Designing a minibinder against competence protein CoiA

A phenylalanine on a beta strand of the bacterial competence protein CoiA lay at the centre of this site, between a stretch of backbone available for strand pairing and a largely nonpolar surface beside a helix. The starting design, a 70-residue minibinder, laid its first strand along that backbone and its first helix across the neighbouring surface. All structures and binding outcomes here were computed, and none was measured.

Target sequence: MPLRAHIEDKEIVSIDLNDEEWSALKARLKAKEIVLTLPCCGQEGFLRTSNRGLKHFVHLKSANPCDWKPESAEHLKAKVAIMEACREQGWDAIPEFSEADWRADVLAVQGGKRIAFEVQWSRQTYEETRLRQERYKASNVRGCWFFRIAPKE

Starting binder: MSKYYRYYIYYDGKLLPLYATEEEALAFAAILAAGAWDMSDEEKKKKFKELEKESKKLEKKIKKKKKKKK

Backbone model:
């Protein structure tokens, strides 16, 4: 999960840290004062800033096998853009949100209102999309999908 | 330099094609979903039709500009 990580059970979101906070966190990790873990596998990670200045987290390559694949810079940028747009509309935005039976690339929250945003760059069927939408509905969450390729029947 | 492509926003059982840059389309999806929360089914239907019409007008305008620049 490239935007979200844990330090001792506390969640942090990379883009919520200003440059000073980001640098300080890097220094503490380098000094081994803290350990950062990734929620996908629980393995140790570290901080990276992309060529375009996007703060995110990465896996240590050699620790243990992990089925998690690196997220493309384009997909990561899209999640940040949705988060920023939601916040401009007065909604809280949480990246990479997971529950037992549904998940979201970004969860927008305002009071009791919840919208799951999904950035789907690869092809997906209408059937898969409908099944995912039904799980959102069962949890009183509304799903909004962003596709580059129209879903196939 | 941002490129225009056809993107698709799926919400409330409807697929809205949108000709925009990626940044514009993503921001639009967030504004649409947040703004439609309290709308009735009829209000959402009307709003989606209006947005599709505006998107088609923008697509024509941009394609017209591309032809003039060639």
């Amino acid at each position: 999960m490239p935007l979200r990580a844990h330090i001792e059970d506390k969640e942090i979101v990379s883009i919520d840290l200003n440059d000073e906070e980001w640098s300080a966190l890097k220094a503490r990790l380098k000094a081994k004062e803290i350990v950062l873990t990734l929620p996908c596998c629980g393995q140790e990670g570290f901080l990276r800033t992309s060529n375009r200045g996007l703060k995110h987290f990465v896996h240590l390559k050699s620790a243990n096998p992990c089925d998690w694949k690196p997220e493309s810079a384009e997909h990561l940028k899209a999640k940040v853009a949705i988060m920023e747009a939601c916040r401009e509309q007065g909604w809280d935005a949480i990246p990479e949100f997971s529950e037992a039976d549904w998940r979201a690339d970004v969860l927008a929250v305002q009071g009791g209102k919840r919208i799951a945003f999904e950035v789907q760059w690869s092809r997906q069927t209408y059937e898969e999309t409908r099944l995912r939408q039904e799980r959102y509905k069962a949890s009183n969450v509304r799903g909004c999908w962003f596709f580059r390729i129209a879903p196939k029947e | 330099m941002s490129k225009y492509y056809r993107y698709y926003i799926y919400y409330d059982g409807k697929l809205l094609p949108l000709y925009a840059t990626e940044e514009e389309a993503l921001a639009f999806a967030a504004i649409l979903a947040a703004g439609a929360w309290d709308m009735s089914d009829e209000e959402k239907k009307k709003k989606f039709k209006e947005l599709e019409k505006e998107s088609k007008k923008l697509e024509k305008k941009i394609k017209k500009k591309k032809k003039k620049k060639k």

Each step made one or more substitutions in the incumbent, the best design up to that point, and was judged against it. Residues numbered up to 70 are the binder's, and all higher numbers are the target's, including the central Phe146.

Step 1. Ala25, in the binder's first helix, rested against the target's Phe146 and was changed to Leu. The substitution was predicted neither to help nor to hurt binding, and was not kept. Leucine held on to Phe146 and also reached Trp121, while the binder's Tyr7 shifted from Phe146 to Trp121. The added bulk seemed to rearrange the contacts around these rings without a net gain.

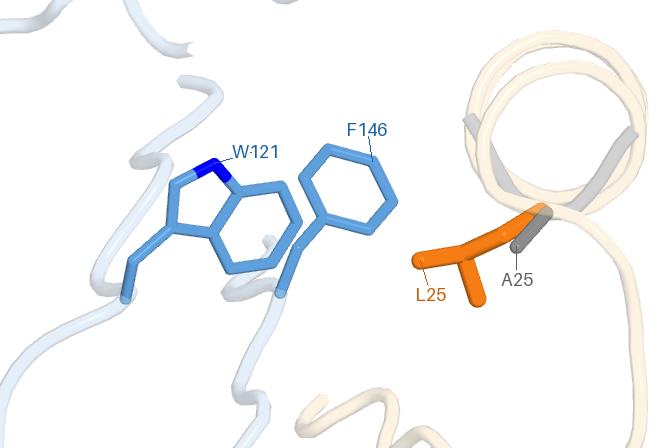
Ala25 to Leu beside Trp121 and Phe146, with the old side chain in gray, the new one in orange and the target's residues in blue. In every panel, a dashed line is a polar contact in that particular model; the discussion ignores those that don't recur across predictions.

Step 2. Ile31, further along the same helix, lay against the target's Gln89 and became Asn. Predicted binding was on par with that of the incumbent, which stayed. The new amide formed a hydrogen bond to Gln89. Glutamine offers both a short nonpolar stem and a polar tip, which may explain why either kind of partner served.

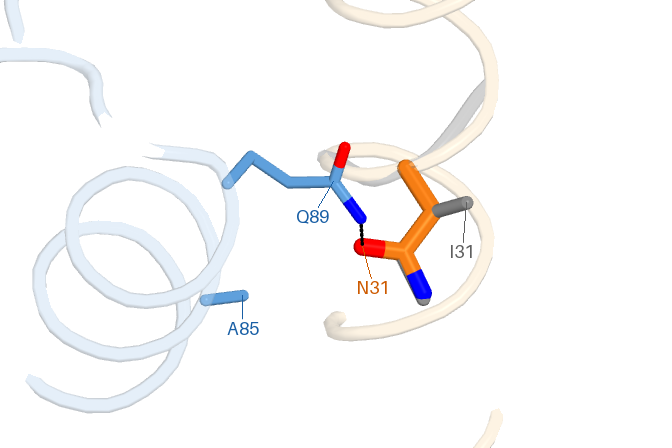
Ile31 to Asn, with the target's Ala85 and Gln89.

Step 3. Tyr10 to Arg altered the binder's first strand, where the tyrosine touched the target's Tyr126, Thr129, Gln133, Trp145 and Phe147 and made a backbone hydrogen bond with Trp145. Introducing arginine was expected to leave binding intact, and it was not adopted. The ring's packing disappeared, but the backbone bond survived and a salt bridge formed with Glu153. The charge pair may have offset the loss, or the backbone may have mattered more than the ring.

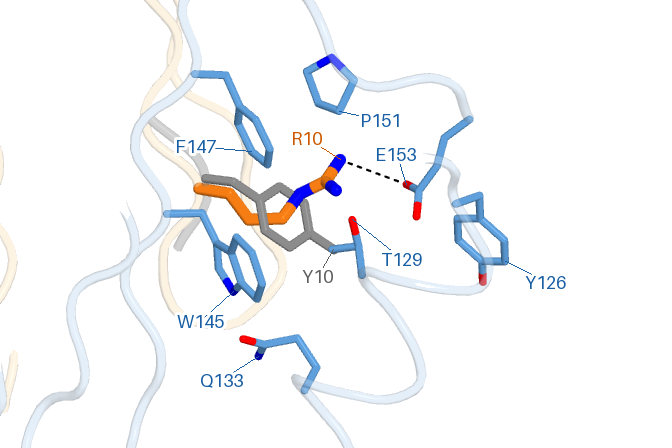
Tyr10 to Arg among the target's Tyr126, Trp145, Phe147 and Glu153.

Step 4. Ala34, in the first helix, touched only the target's Trp91 and was replaced by Met. The computed verdict was an improvement, and this design became the incumbent. Methionine kept Trp91 and extended to Cys86, Gln89 and Ile115, while the binder's Ala30 traded Ala85 for Phe117. A long, flexible, nonpolar side chain probably filled space between the target's helix and sheet that alanine had left empty.

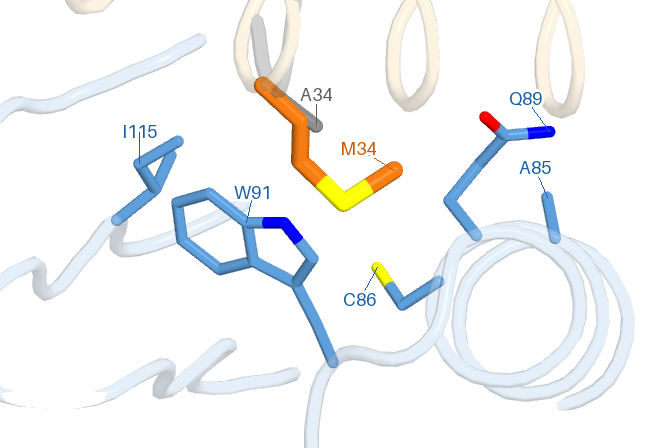
Ala34 to Met, with the target's Cys86, Gln89, Trp91 and Ile115.

Step 5. Ile9, in the first strand, only grazed the target's Cys144, Trp145 and Phe146 and was shortened to Val. Under this variant the modelled interaction was unaffected, so Ile9 remained. Valine settled against Phe146, and the salt bridge from the binder's Glu23 to Lys77 lapsed. Both side chains are nonpolar and beta-branched, well suited to a strand, which probably made them interchangeable.

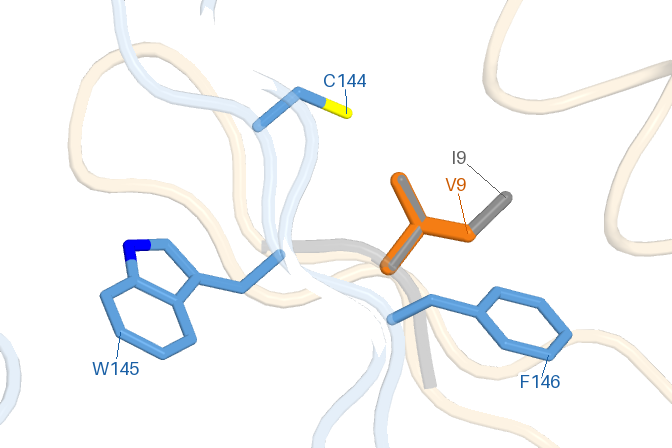
Ile9 to Val beside the target's Cys144, Trp145 and Phe146.

Step 6. Ile9 to Glu was combined with Leu15 to Met. Ile9 had brushed the target's strand, while Leu15, in the binder's second strand, lay against Phe147 and Pro151. Binding was expected to fall far below the incumbent's, and the pair was dropped. Met15 preserved leucine's contacts, but Glu9 found no stable partner, and the binder's Tyr8 lost its packing with Phe147 and Ile149. A charge in a nonpolar strand position was the likelier cause, though neither substitution was tested alone.

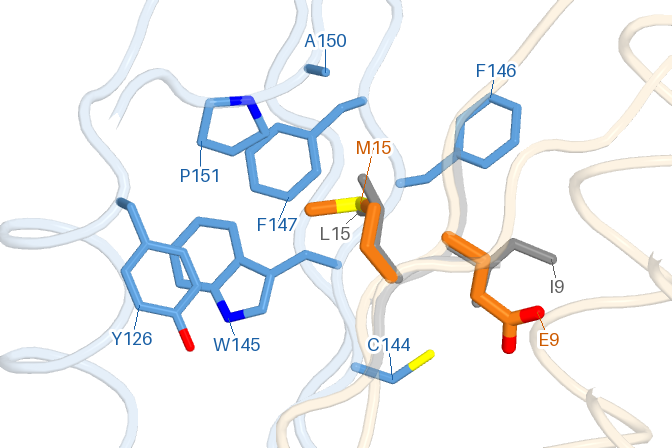
Ile9 to Glu and Leu15 to Met, with the target's Cys144, Phe146, Phe147 and Pro151.

Step 7. Ile9 to Val was paired with Ile31 to Leu, replacing one isoleucine at the fringe of Phe146 and another against Gln89. Together they were predicted neither to strengthen nor to weaken binding, and the incumbent stood. Val9 again met Phe146, and Leu31 maintained the contact with Gln89. Both positions appeared tolerant of conservative exchanges.

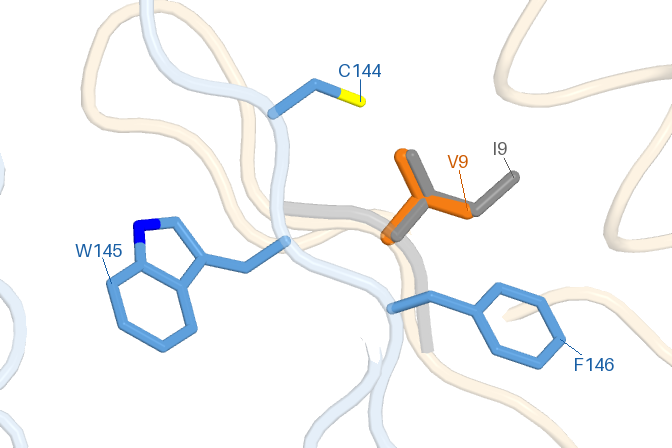
Ile9 to Val, with the target's Cys144, Trp145 and Phe146.

Step 8. Ala25 to Pro and Ala27 to Leu both fell in the first helix, where Ala25 touched the target's Phe146 and Ala27 was just within reach of Ala85. Predicted binding was worse than that of the incumbent, and both were discarded. Leu27 made fuller contact with Ala85, but Pro25 lost Phe146, as did the binder's Tyr7. Proline cannot donate a helical backbone hydrogen bond, so distortion of the helix was a plausible cause.

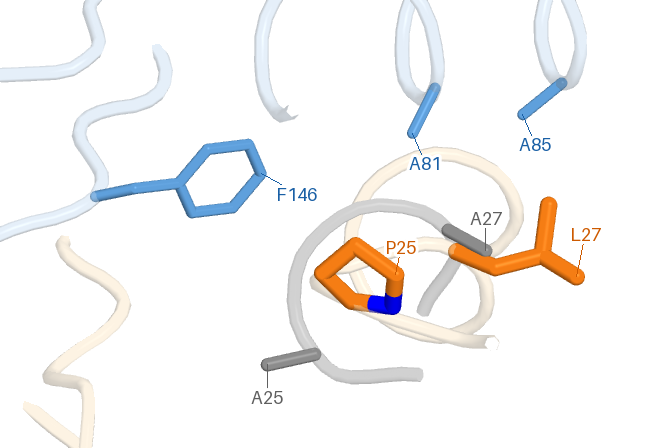
Ala25 to Pro and Ala27 to Leu, near the target's Ala81, Ala85 and Phe146.

Step 9. Tyr8, in the first strand, was changed to Ile. It had shared a backbone hydrogen bond with the target's Phe147 and lain along Phe147, Arg148, Ile149 and Ala150. Introducing isoleucine left computed binding about where it was, and the tyrosine stayed. Ile8 retained the backbone bond and touched Phe147 and Ala150, giving up Arg148 and Ile149. Strand pairing seemed to count for more here than the reach of the ring.

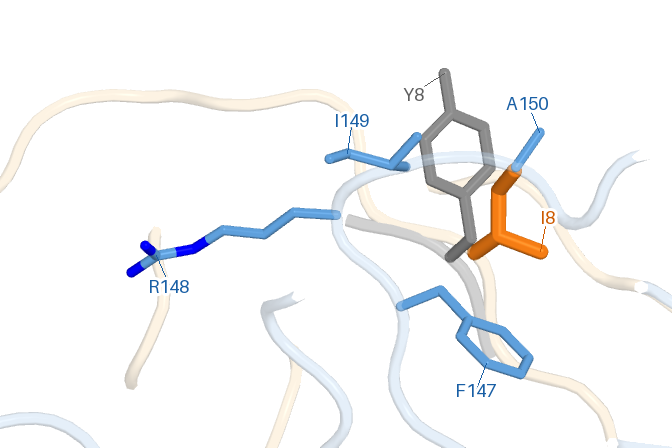
Tyr8 to Ile alongside the target's Phe147, Arg148, Ile149 and Ala150.

Step 10. Tyr10 to Trp came with Asp38 to Gly. Tyr10 occupied the patch around the target's Tyr126 and Trp145, and Asp38, in the loop after the first helix, formed a salt bridge with Lys113. The predicted verdict was impairment, and neither was retained. Trp10 kept the backbone bond and the contacts with Trp145 and Phe147 but lost Tyr126, Thr129 and Gln133. Gly38 gave up the salt bridge and only skimmed Arg142. The bulky indole, the missing charge or a looser loop could each have been responsible.

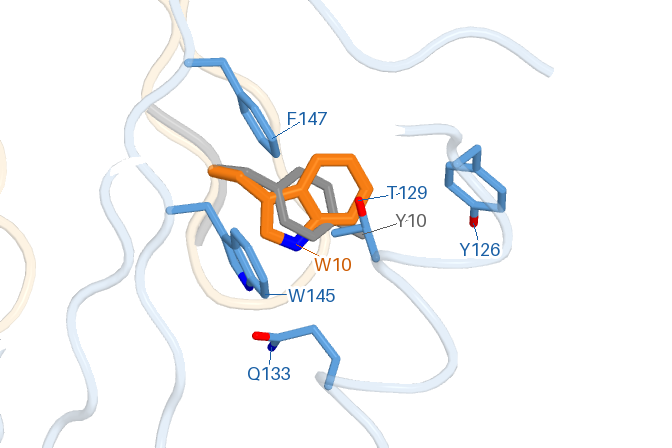
Tyr10 to Trp among the target's Tyr126, Thr129, Gln133, Trp145 and Phe147.

Step 11. Ala27, at the margin of the target's Ala85, was changed to Leu on its own. The modelled interaction was essentially unaffected, and the incumbent was unchanged. Leucine leaned on Ala85, while the binder's Leu26 slipped off Ala81, apparently an even trade. This pointed to the proline as the source of the loss in step 8.

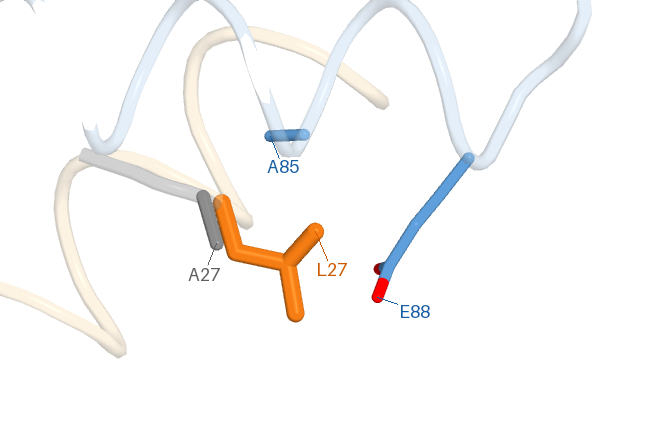
Ala27 to Leu, with the target's Ala85 and Glu88.

Step 12. Tyr11 to Phe and Trp37 to Tyr were made together. Tyr11, in the first strand, lay over the target's Arg142, Gly143 and Cys144. Trp37, at the end of the first helix, touched Lys113, Arg114, Ile115 and Arg142, and hydrogen bonded to Arg142 through the backbone. Binding was expected to increase relative to the incumbent, and both substitutions were carried forward. Phe11 kept the same partners, Tyr37 kept all but Arg114, and the binder's Asp12 gained a salt bridge with Arg142. Slightly smaller rings may have fitted better around that arginine, but this step could not divide the credit.

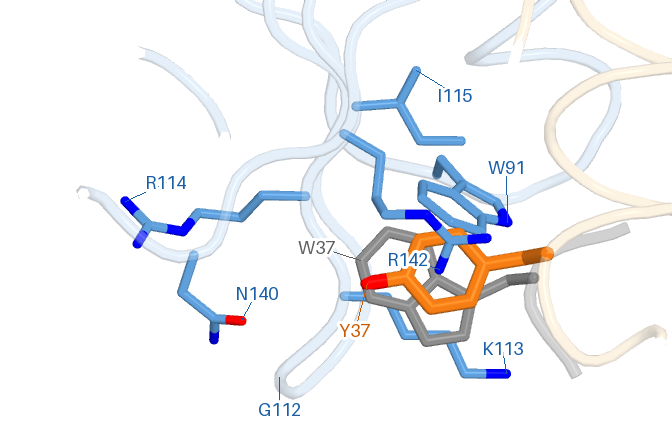
Trp37 to Tyr, with the target's Trp91, Lys113, Arg114, Ile115 and Arg142.

Step 13. Tyr10, still bonded to the backbone of the target's Trp145 and surrounded by the patch at Tyr126, was changed to Met. This was predicted to make no real difference to binding and was set aside. Methionine preserved the backbone bond and touched Tyr126, Trp145 and Phe147, though not Thr129 or Gln133. As with arginine, the result suggested that this position did not need an aromatic ring.

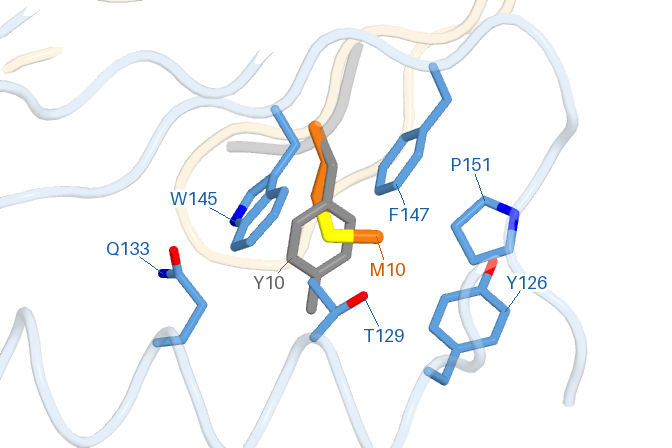
Tyr10 to Met, with the target's Tyr126, Trp145, Phe147 and Pro151.

Step 14. Ala25, against the target's Phe146, was replaced by Met. Computed binding was worse than the incumbent's, so alanine stayed. Methionine still touched Phe146, but the binder's Tyr7 lost that ring, Ala30 lost Ala85 and Ala33 lost Ile115, suggesting a shifted helix. Size alone was not the explanation, since leucine had been tolerated in an earlier incumbent and had also displaced Tyr7. Leucine's contact with Trp121, which methionine lacked, may have compensated.

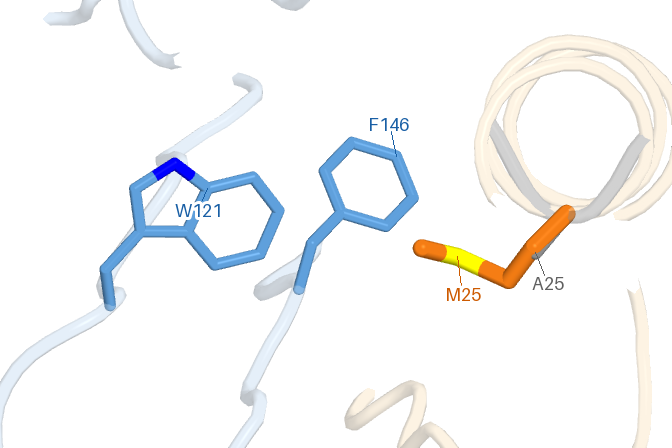
Ala25 to Met beside the target's Trp121 and Phe146.

Step 15. Lys14, in the second strand, had no lasting contact with the target and was changed to Leu. Introducing leucine was predicted to raise binding, and this design became the incumbent. Leu14 did not engage the target either. Elsewhere, the binder's Glu22 moved from Trp121 to Phe146 and paired with Arg148, and Tyr37 reached Trp91. That salt bridge had also appeared in steps with no gain, so the contacts did not clearly explain the result. Leucine may have steadied the binder's own hairpin.

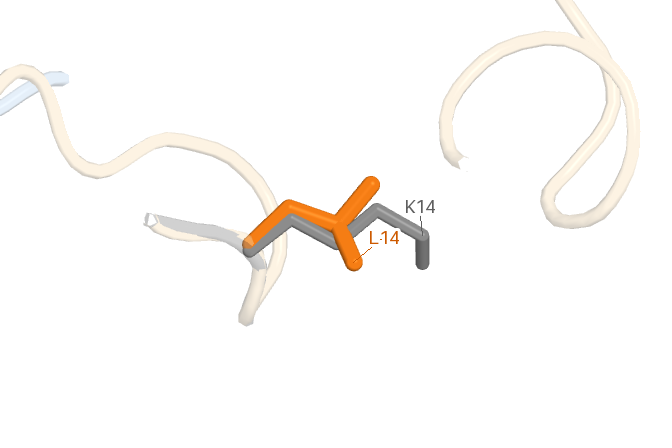
Lys14 to Leu, with no target residue near enough to be drawn.

Step 16. Glu22 to Arg and Ala33 to Leu altered opposite ends of the first helix. Glu22 touched the target's Phe146 and paired with Arg148, while Ala33 sat against Ile115, Phe117 and Cys144. The computed verdict was severe impairment, and the pair was rejected. Arg22 turned toward Trp121 and formed a salt bridge with Glu74, but came close to the like charge of Lys77. Leu33 kept alanine's partners, while the binder's Tyr7 and Ala25 lost Phe146 and Ala30 lost Phe117. Charge reversal, crowding under the helix or both could have been responsible.

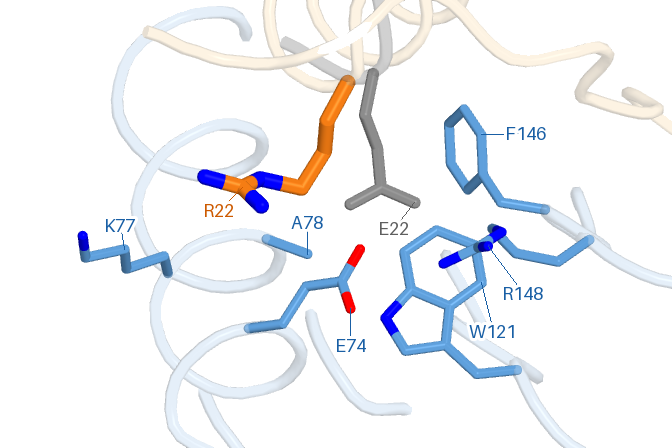
Glu22 to Arg, with the target's Glu74, Lys77, Trp121, Phe146 and Arg148.

Step 17. Ala30, midway along the first helix and touching the target's Ala85 and Phe117, became Trp. Under this variant the modelled interaction was strongly disfavoured, and the incumbent stood. Tryptophan kept both partners and added Gln89, but the binder's Glu22 lost Phe146, Leu26 lost Ala81 and Ile31 lost Gln89. The indole probably wedged the helix away from a surface that a methyl group had let it approach closely.

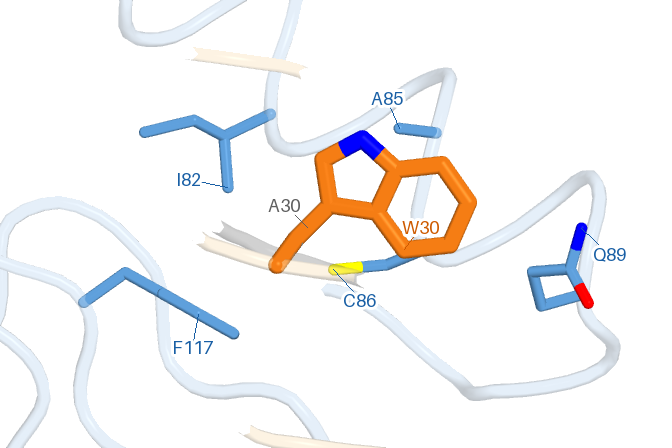
Ala30 to Trp, with the target's Ala85, Cys86, Gln89 and Phe117.

Step 18. Tyr37, which touched the target's Trp91, Lys113, Ile115 and Arg142, was returned to Trp. Binding was expected to decrease relative to the incumbent, and tyrosine was retained. Tryptophan kept the backbone bond to Arg142 and regained Arg114 but lost Trp91, and the binder's Ala30 came away from Ala85. The smaller ring apparently seated the helix better. This supported a contribution from Tyr37 in step 12, while the effect of Phe11 remained unknown.

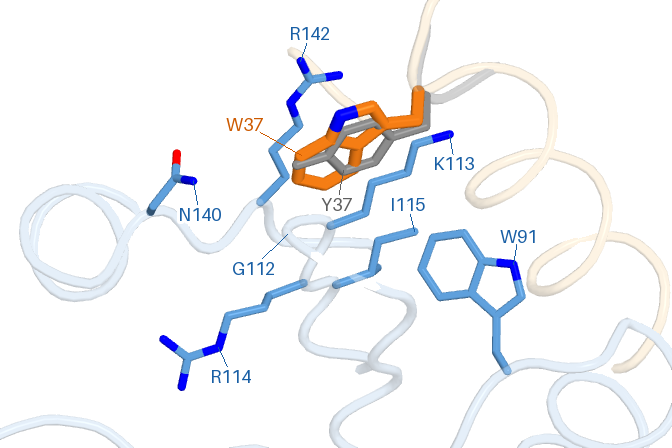
Tyr37 to Trp, with the target's Trp91, Lys113, Arg114, Ile115 and Arg142.

The best design overall came from step 15 and carried Tyr11 to Phe, Lys14 to Leu, Ala34 to Met and Trp37 to Tyr. Its predicted binding was far better than that of the starting design, and its interface was modelled with confidence.

Final binder: MSKYYRYYIYFDGLLLPLYATEEEALAFAAILAMGAYDMSDEEKKKKFKELEKESKKLEKKIKKKKKKKK

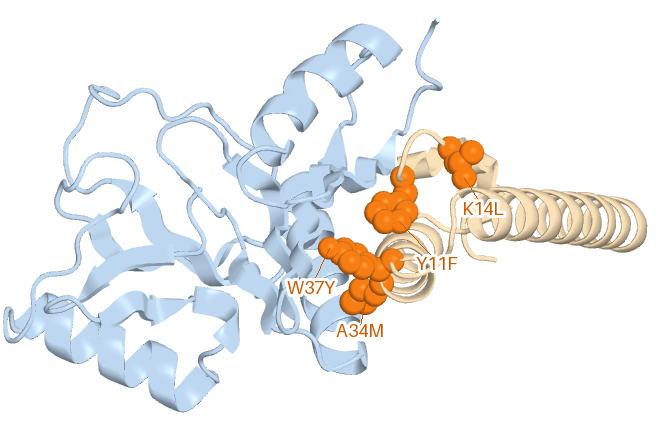
The whole final complex, with the target in pale blue, the binder in pale orange and the side chains that differ from the start as orange spheres.

Against this target, the predictions favoured a binder strand paired through positions 8 and 10 with the backbone of Phe147 and Trp145. Side chains there had latitude, with Tyr or Ile accepted at 8 and Tyr, Arg or Met at 10. Position 9 suited Ile or Val, and position 14, away from the target, did better as Leu than as Lys.

Along the binder's helix, the predictions favoured close nonpolar packing: alanine at 30 against Ala85 and Phe117, methionine at 34 reaching Cys86, Gln89 and Trp91, and tyrosine over tryptophan at 37 beside Arg142. The best model also had Tyr7, Ala25 and Leu26 gathered around Phe146, with Asp12, Glu22 and Asp38 meeting the target's Arg142, Arg148 and Lys113, although those salt bridges were never tested singly. Positions 27 and 31 were tolerant but offered no predicted gain.

The clearest things to avoid, by these predictions, were a large ring at 30 and methionine or, probably, proline at 25. Glu9 with Met15, Arg22 with Leu33, and Trp10 with Gly38 were disfavoured as pairs, so their individual members remained suspects only.